Client: What is the target, and where is its site?

Consultant: It is a hemerythrin-like domain-containing protein from the Parcubacteria group. The site is mostly helical, mixing hydrophobic and charged residues. All structures and binding effects here are computed, not measured.

Client: The target sequence is: MVTDFIKTLEREHNVIRDIFDAIDTTNNLENRKNLIQKLQEVLVPHLEREDTKLYPTLIKSSDEEVRRMANLFHLTMKSYAENFALVINRILAINGEDVPSDIALDYNRIRDRIKDRMAIEEVTIFPAYEKAI

The starting nanobody is: DVQLQASGGGSVQAGGSLRLSCVASQNISSLFAMGWYRQVPGSQRERVALIYRDRSLYAGSVEGRFTISRDNAKNSIYLQMNNLKPEDSAVYYCRAFDEDFYWGQGTQVTVSS

Predicted structure:
């Protein structure tokens, strides 16, 4: 049985993926900036829910592998969030018409890491939470 | 680190089947998750399937047609692909996650109509 909490996290993952796809298909920098602001509005509360409820539950799991995964994901989430914020601020500060290639590469890298993280959470972390409660 | 070798690709008529294999250089029971991704030239990679312990996730486009499985004794995962369609044509990559993500070399799947 999937709890309402996990259903919310899964729904937010789908929204985040949809916004990434929209960013990837837009050529207009102003529209891209608007989509990035939308992404932050979903991502920040999502990370807070994971930090305050998901991971605190799992770092106390009786399953050693679950504890190891939860600690790893918790520690690396802060790094992902900081790196994402840095890249986003650089994009939002652009005054021209194009995103410089170094900024674009950094964005692509952190986007892919976030997408990979979400998929792994769905197959590992979310089921482990359901088992732990 | 983890070395991954994918194999089993090839050419097949639409409606046919293929089975991909991926062998890991170390004990896969120590990995958090493994999976299959695919990429069409000029497109971004697409997650096809993931497996962790007794759980599997599939892309919607392949659910019901593809099955991911693992054999810890052979340090391998597999992707059974049934009822193949031309849109399944891609280079297929296996992937593993422990503390970071590792890629295997790809194997080409070509489905002709």
């Amino acid at each position: 049985m999937v709890t309402d909490f996990i259903k919310t996290l899964e729904r937010e993952h789908n929204v985040i993926r949809d916004i990434f796809d929209a960013i990837d298909t837009t050529n207009n920098l102003e529209n891209r900036k608007n989509l990035i602001q939308k992404l932050q509005e979903v991502l920040v509360p999502h990370l807070e829910r994971e930090d305050t409820k998901l991971y605190p539950t799992l770092i106390k799991s009786s399953d050693e592998e679950v504890r190891r995964m939860a600690n790893l994901f918790h520690l690396t989430m802060k790094s992902y969030a900081e790196n994402f914020a840095l890249v986003i601020n650089r994009i939002l500060a652009i005054n021209g018409e194009d995103v410089p290639s170094d900024i674009a590469l950094d964005y692509n890298r952190i986007r892919d890491r976030i997408k990979d993280r979400m998929a792994i959470e769905e197959v590992t972390i979310f089921p482990a939470y359901e088992k732990a409660i | 680190d983890v070395q991954l070798q994918a194999s089993g690709g090839g050419s097949v008529q639409a409606g046919g089947s293929l089975r991909l294999s991926c062998v890991a250089s170390q004990n896969i029971s120590s990995l958090f998750a493994m999976g299959w991704y695919r990429q069409v030239p000029g497109s971004q990679r697409e997650r096809v399937a993931l497996i962790y312990r007794d759980r599997s996730l599939y892309a919607g486009s392949v659910e019901g047609r593809f099955t991911i499985s693992r054999d810890n004794a052979k340090n391998s995962i597999y992707l059974q692909m049934n009822n193949l369609k031309p849109e399944d044509s891609a280079v297929y990559y296996c992937r593993a996650f422990d503390e970071d993500f590792y890629w295997g070399q790809g194997t080409q799947v070509t489905v002709s109509s």

Numbering is sequential along each chain, not by an antibody scheme. The first trial changes the binder's arginine 55 to asparagine in CDR2 and aspartate 100 to glutamate in CDR3. Arg55 rests on target Pro127; Asp100 grazes target Arg113. Say whether this raises predicted binding.

Consultant: It does, and this becomes the current lead, the base for further substitutions. Asn55 touches target Val123 and Pro127, while Glu100 has no lasting contact. Shorter asparagine may fit better, but neither substitution is isolated.

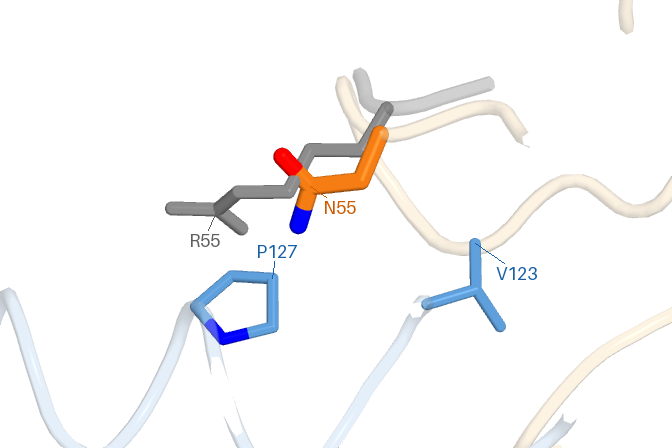
Arginine 55 to asparagine near target Val123 and Pro127, with the old side chain gray, the new orange and target residues blue. Here and below, any dashes link polar atoms that lie close in one sampled model; the text follows the consensus of the predictions, so the two can differ.

Client: In CDR2, take tyrosine 52 to phenylalanine, arginine 53 to tyrosine and asparagine 55 to leucine. Tyr52 hydrogen-bonds to target Glu65, Arg53 pairs with Asp63 and Glu65, and Asn55 touches Val123 and Pro127. Is this a predicted improvement or regression?

Consultant: A large regression, with no reliable placement on the target. Removing polar partners for those acids may be responsible.

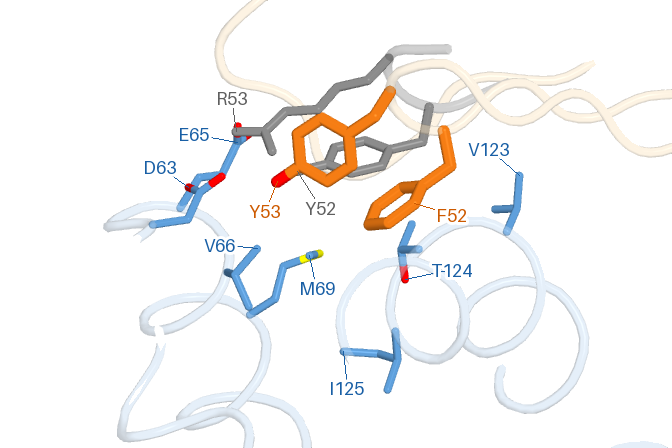
Tyrosine 52 to phenylalanine and arginine 53 to tyrosine, overlaid on the earlier pose near target Asp63 and Glu65.

Client: Consider leucine 57 to phenylalanine in CDR2, with phenylalanine 97 to aspartate and phenylalanine 101 to methionine in CDR3. Leu57 meets target Glu122 and Val123; both old rings meet Ile120. Is modelled binding lower or higher?

Consultant: Much lower, and the placement is uncertain. Aspartate may put a charge against hydrophobic surface.

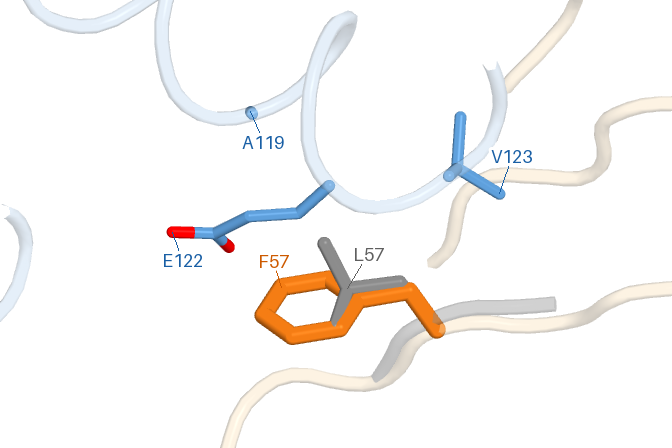
Leucine 57 to phenylalanine, overlaid on the earlier pose near target Glu122 and Val123.

Client: Next are serine 29 to glycine in CDR1 and phenylalanine 101 to lysine. Ser29 grazes target Glu65; Phe101 lies against Asp116 and Ile120. Does predicted binding rise?

Consultant: It doesn't; it falls. Neither new residue holds a contact, and hydrogen bonds to target Glu65 and Arg68 disappear. Losing the ring's packing probably contributes.

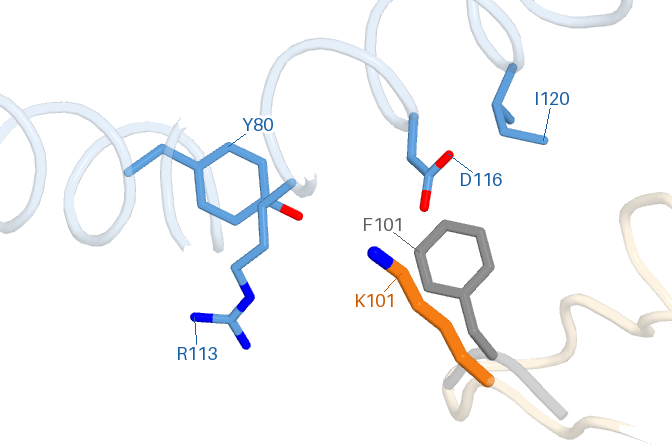
Phenylalanine 101 to lysine near target Asp116 and Ile120.

Client: What about serine 56 to aspartate, leucine 57 to valine and phenylalanine 97 to tryptophan? Ser56 grazes target Val123, Leu57 meets Glu122 and Val123, and Phe97 meets Phe73 and Ile120. Improvement or regression?

Consultant: A predicted regression. Trp97 keeps the same partners, but Val57 loses target Glu122, and binder Asp98 loses its salt bridge to target Arg68. Those losses may outweigh a new bridge from framework Arg47 to target Glu122.

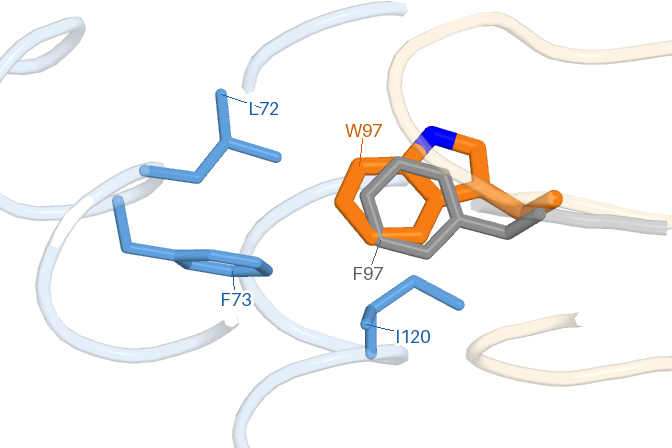
Phenylalanine 97 to tryptophan near target Phe73 and Ile120.

Client: Take asparagine 55 to leucine and leucine 57 to phenylalanine. Both old residues touch target Val123. Is expected binding lower or higher?

Consultant: Much lower. Leu55 keeps only target Pro127, and Phe57 only Val123. CDR1 also loses contact with target Arg68, suggesting the binder shifts.

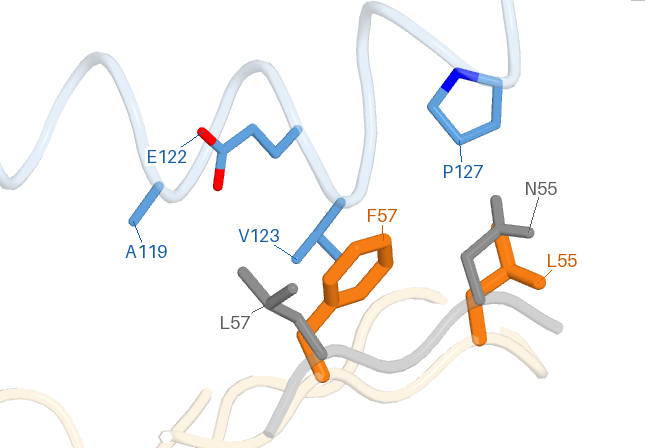
Leucine 57 to phenylalanine and asparagine 55 to leucine near target Val123 and Pro127.

Client: Consider phenylalanine 32 to tryptophan in CDR1, tyrosine 52 to glutamine and leucine 57 to arginine. Phe32 touches target Arg68, Met69 and Leu72, Tyr52 hydrogen-bonds to Glu65, and Leu57 meets Glu122 and Val123. Say whether this raises predicted binding.

Consultant: It does, and this becomes the current lead. Trp32 lies against target Glu65, Val66 and Met69 and hydrogen-bonds to Thr124. Gln52 touches only target Thr124. Arg57 forms salt bridges with target Glu10 and Glu122, and binder Glu99 gains one with target Arg68. The indole's hydrogen-bond donor and the matched charges plausibly help, though credit cannot be divided.

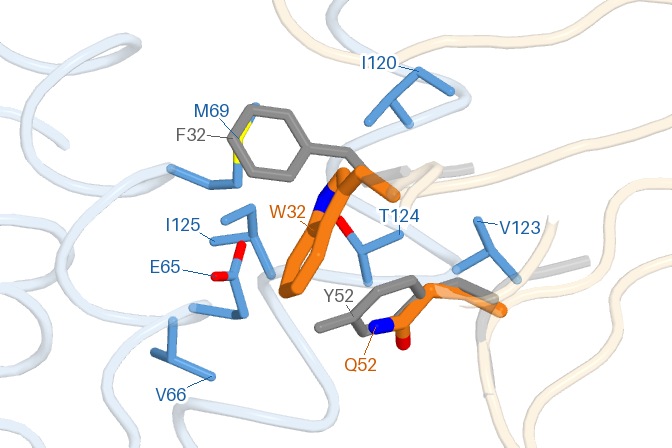
Phenylalanine 32 to tryptophan and tyrosine 52 to glutamine near target Glu65, Met69 and Thr124.

Client: Next are phenylalanine 97 to isoleucine and glutamate 99 to isoleucine. Phe97 covers target Met69, Phe73 and Ile120; Glu99 pairs with Arg68. Is this a predicted improvement or regression?

Consultant: A large regression, without a dependable pose. Giving up both aromatic packing and a salt bridge is the likely cost.

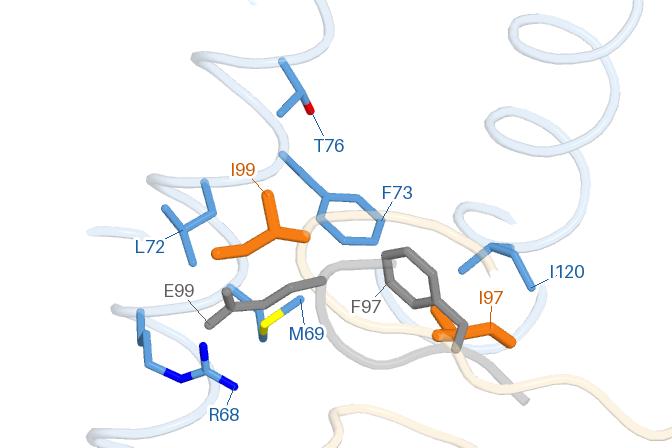
Phenylalanine 97 to isoleucine and glutamate 99 to isoleucine near target Arg68 and Phe73.

Client: Take isoleucine 51 to glutamate, arginine 57 to isoleucine and glutamate 99 to arginine. Ile51 grazes target Val123, Arg57 pairs with Glu10 and Glu122, and Glu99 with Arg68. Is computed binding lower or higher?

Consultant: Much lower. Ile57 touches target Ala119 and Val123, and Arg99 touches Leu72, but those salt bridges vanish, which probably explains the drop.

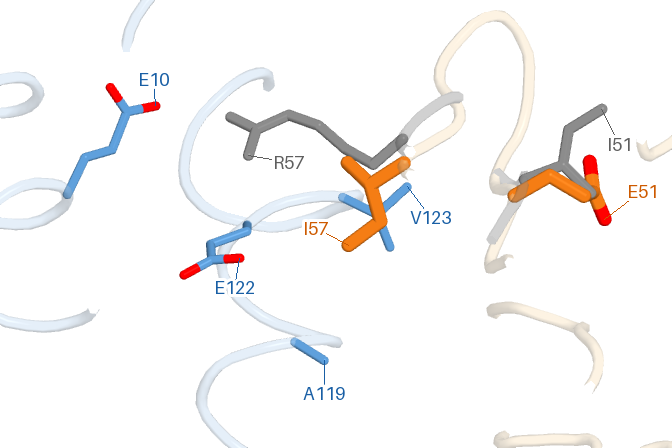
Arginine 57 to isoleucine and isoleucine 51 to glutamate near target Glu10, Glu122 and Val123.

Client: Consider tryptophan 32 to phenylalanine, arginine 53 to lysine and arginine 57 to glutamate. Trp32 hydrogen-bonds to target Thr124, Arg53 pairs with Asp63, and Arg57 with Glu10 and Glu122. Does predicted binding rise?

Consultant: It doesn't; it falls sharply, leaving the placement uncertain. Glu57 would face two target acids, so repulsion is plausible.

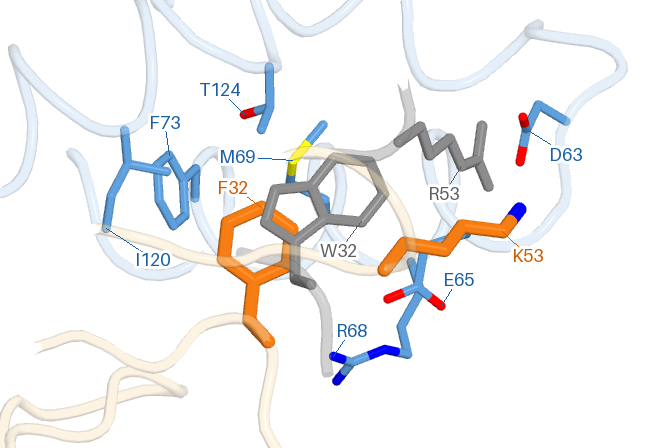
Tryptophan 32 to phenylalanine and arginine 53 to lysine near target Asp63 and Thr124.

Client: Take phenylalanine 97 to leucine and aspartate 98 to glycine. Phe97 covers target Met69, Phe73 and Ile120; Asp98 pairs with Arg68. Improvement or regression?

Consultant: A large predicted regression, with the interface unresolved. Leucine may cover less surface, while glycine removes a charge and may loosen CDR3.

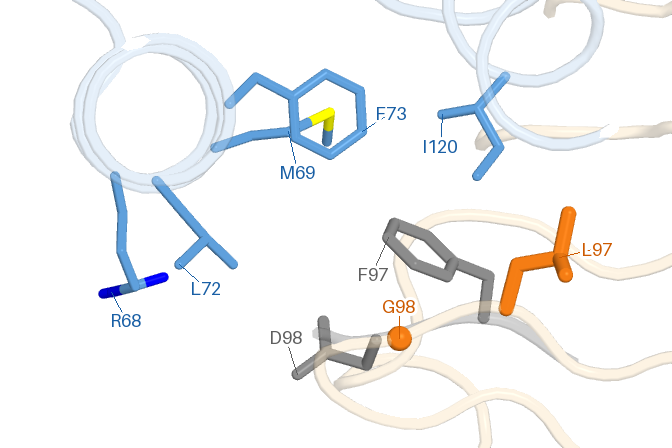
Phenylalanine 97 to leucine and aspartate 98 to glycine near target Arg68, Phe73 and Ile120.

Client: What about tryptophan 32 to tyrosine, arginine 53 to histidine and glutamate 99 to tyrosine? The old residues engage target Thr124, Asp63 and Arg68, respectively. Is modelled binding lower or higher?

Consultant: Much lower, with no trustworthy arrangement. Tyrosine and mostly neutral histidine probably cannot replace the salt bridges.

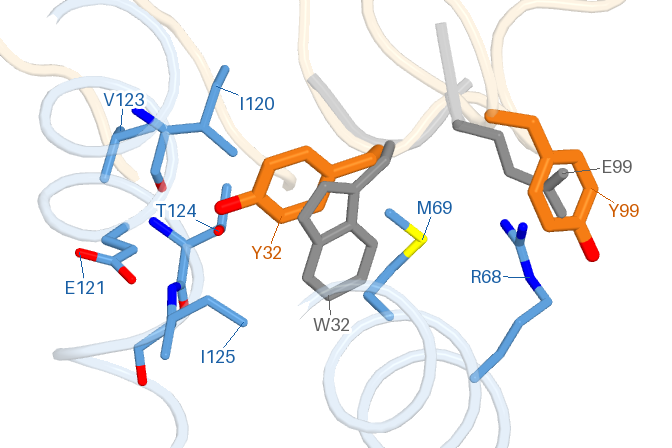
Tryptophan 32 to tyrosine and glutamate 99 to tyrosine, overlaid on the earlier pose near target Arg68 and Thr124.

Client: Consider alanine 33 to leucine in CDR1, aspartate 98 to leucine and glutamate 99 to valine. Ala33 brushes target Ile120 and Thr124; both acids pair with Arg68. Does expected binding rise?

Consultant: It doesn't; it drops steeply, and the new contacts are uncertain. Target Arg68 presumably loses both partners, and Leu33 may crowd the interface.

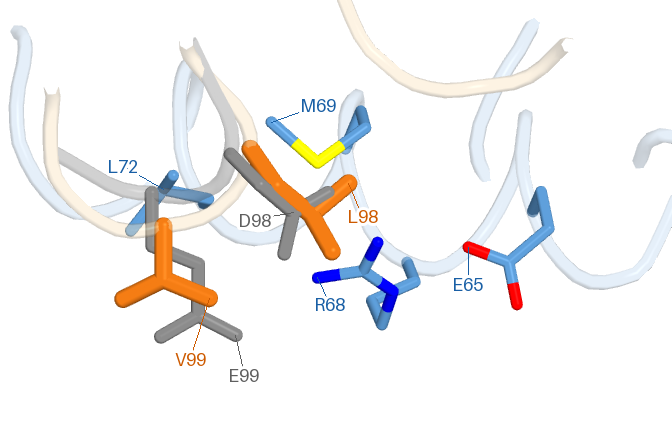
Glutamate 99 to valine and aspartate 98 to leucine, overlaid on the earlier pose near target Arg68 and Leu72.

Client: Next are arginine 53 to lysine and phenylalanine 101 to serine. Arg53 pairs with target Asp63; Phe101 rests against Asp116 and Ile120. Improvement or regression?

Consultant: A predicted regression. Lys53 keeps the bridge, but Ser101 holds no contact, and binder Trp32 loses its hydrogen bond. Serine is probably too small to replace the ring.

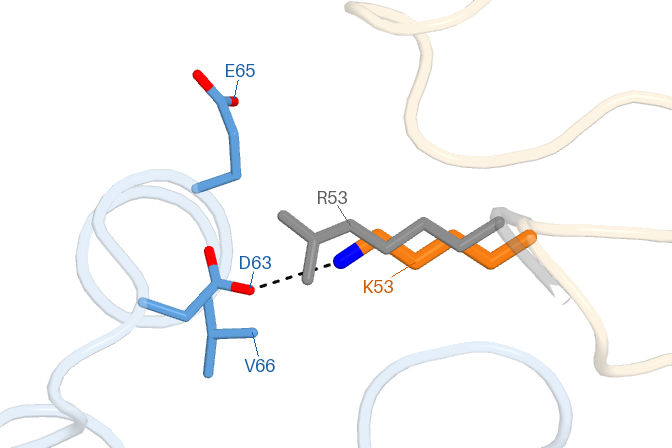
Arginine 53 to lysine near target Asp63 and Glu65.

Client: Take leucine 50 to methionine in CDR2, aspartate 98 to tyrosine and phenylalanine 101 to lysine. Leu50 touches target Ala119 and Val123, Asp98 pairs with Arg68, and Phe101 meets Asp116 and Ile120. Is computed binding lower or higher?

Consultant: Much lower. Met50 keeps the same partners, Tyr98 has none, and Lys101 bridges to target Asp116. That bridge apparently cannot offset losing the Arg68 pairing, the ring's packing and binder Trp32's hydrogen bond.

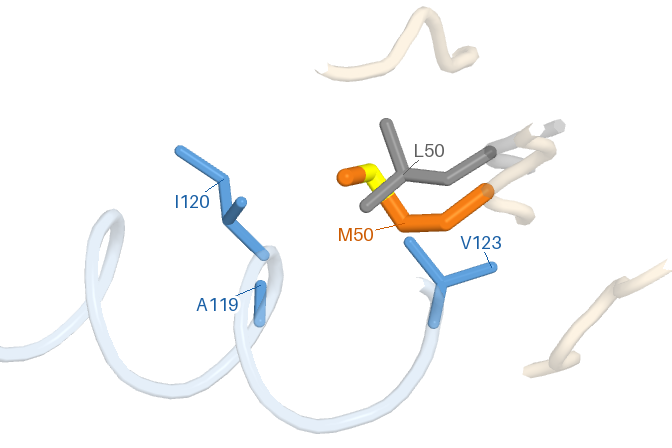
Leucine 50 to methionine near target Ala119 and Val123.

Client: Consider asparagine 55 to threonine and phenylalanine 101 to asparagine. Asn55 touches target Val123 and Pro127; Phe101 meets Asp116 and Ile120. Say whether this raises predicted binding.

Consultant: It doesn't; it lowers it greatly. Neither replacement stays in contact, so lost packing in both loops is the likely cause.

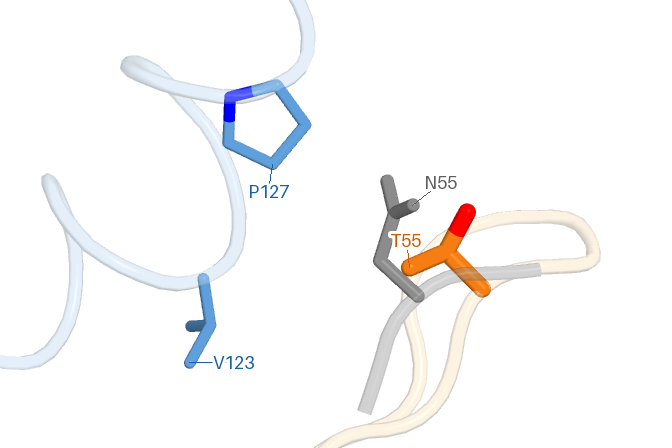
Asparagine 55 to threonine near target Val123 and Pro127.

Client: What about asparagine 55 to isoleucine and glutamate 99 to glutamine? Asn55 touches target Val123 and Pro127; Glu99 engages Arg68 and Leu72. Improvement or regression?

Consultant: A large predicted regression. Ile55 keeps only target Pro127, and Gln99 only Leu72. Neutral glutamine cannot form the salt bridge, which probably contributes.

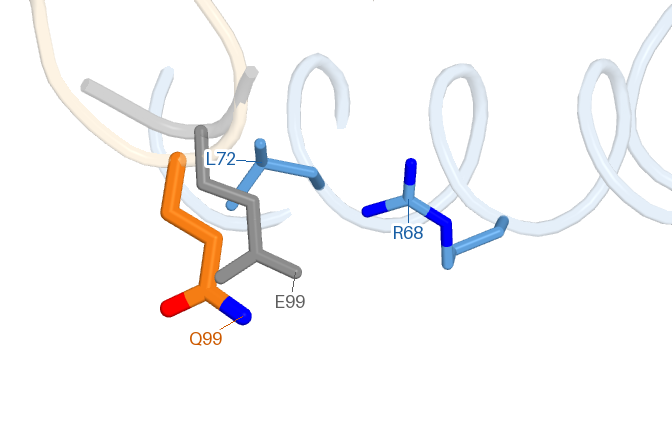
Glutamate 99 to glutamine near target Arg68 and Leu72.

Client: Which design is best overall?

Consultant: The current lead from the seventh trial, predicted to bind far better than the start, with a confidently modelled interface. It carries Trp32, Gln52, Asn55, Arg57 and Glu100.

Its sequence is: DVQLQASGGGSVQAGGSLRLSCVASQNISSLWAMGWYRQVPGSQRERVALIQRDNSRYAGSVEGRFTISRDNAKNSIYLQMNNLKPEDSAVYYCRAFDEEFYWGQGTQVTVSS

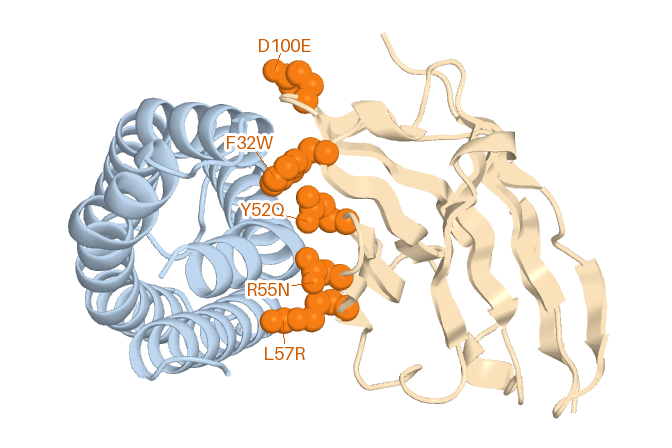
The final complex, with the target pale blue, the binder pale orange and side chains that differ from the start as orange spheres.

Client: What does this target want from a binder?

Consultant: The predictions favor aromatic packing flanked by matched charges. That means tryptophan at 32 against target Met69 and Thr124, and phenylalanines at 97 and 101 around target Ile120. They favor arginine at 57 for target Glu10 and Glu122, a positive residue at 53 for target Asp63, and acids at 98 and 99 for target Arg68. Binder Asn55 suits target Val123 and Pro127, and the unvaried binder Arg95 bridges to target Asp116.

They disfavor removing those rings, neutralizing or reversing those charges, and branched side chains at 55. Because every trial combines substitutions, each single-position preference remains an inference.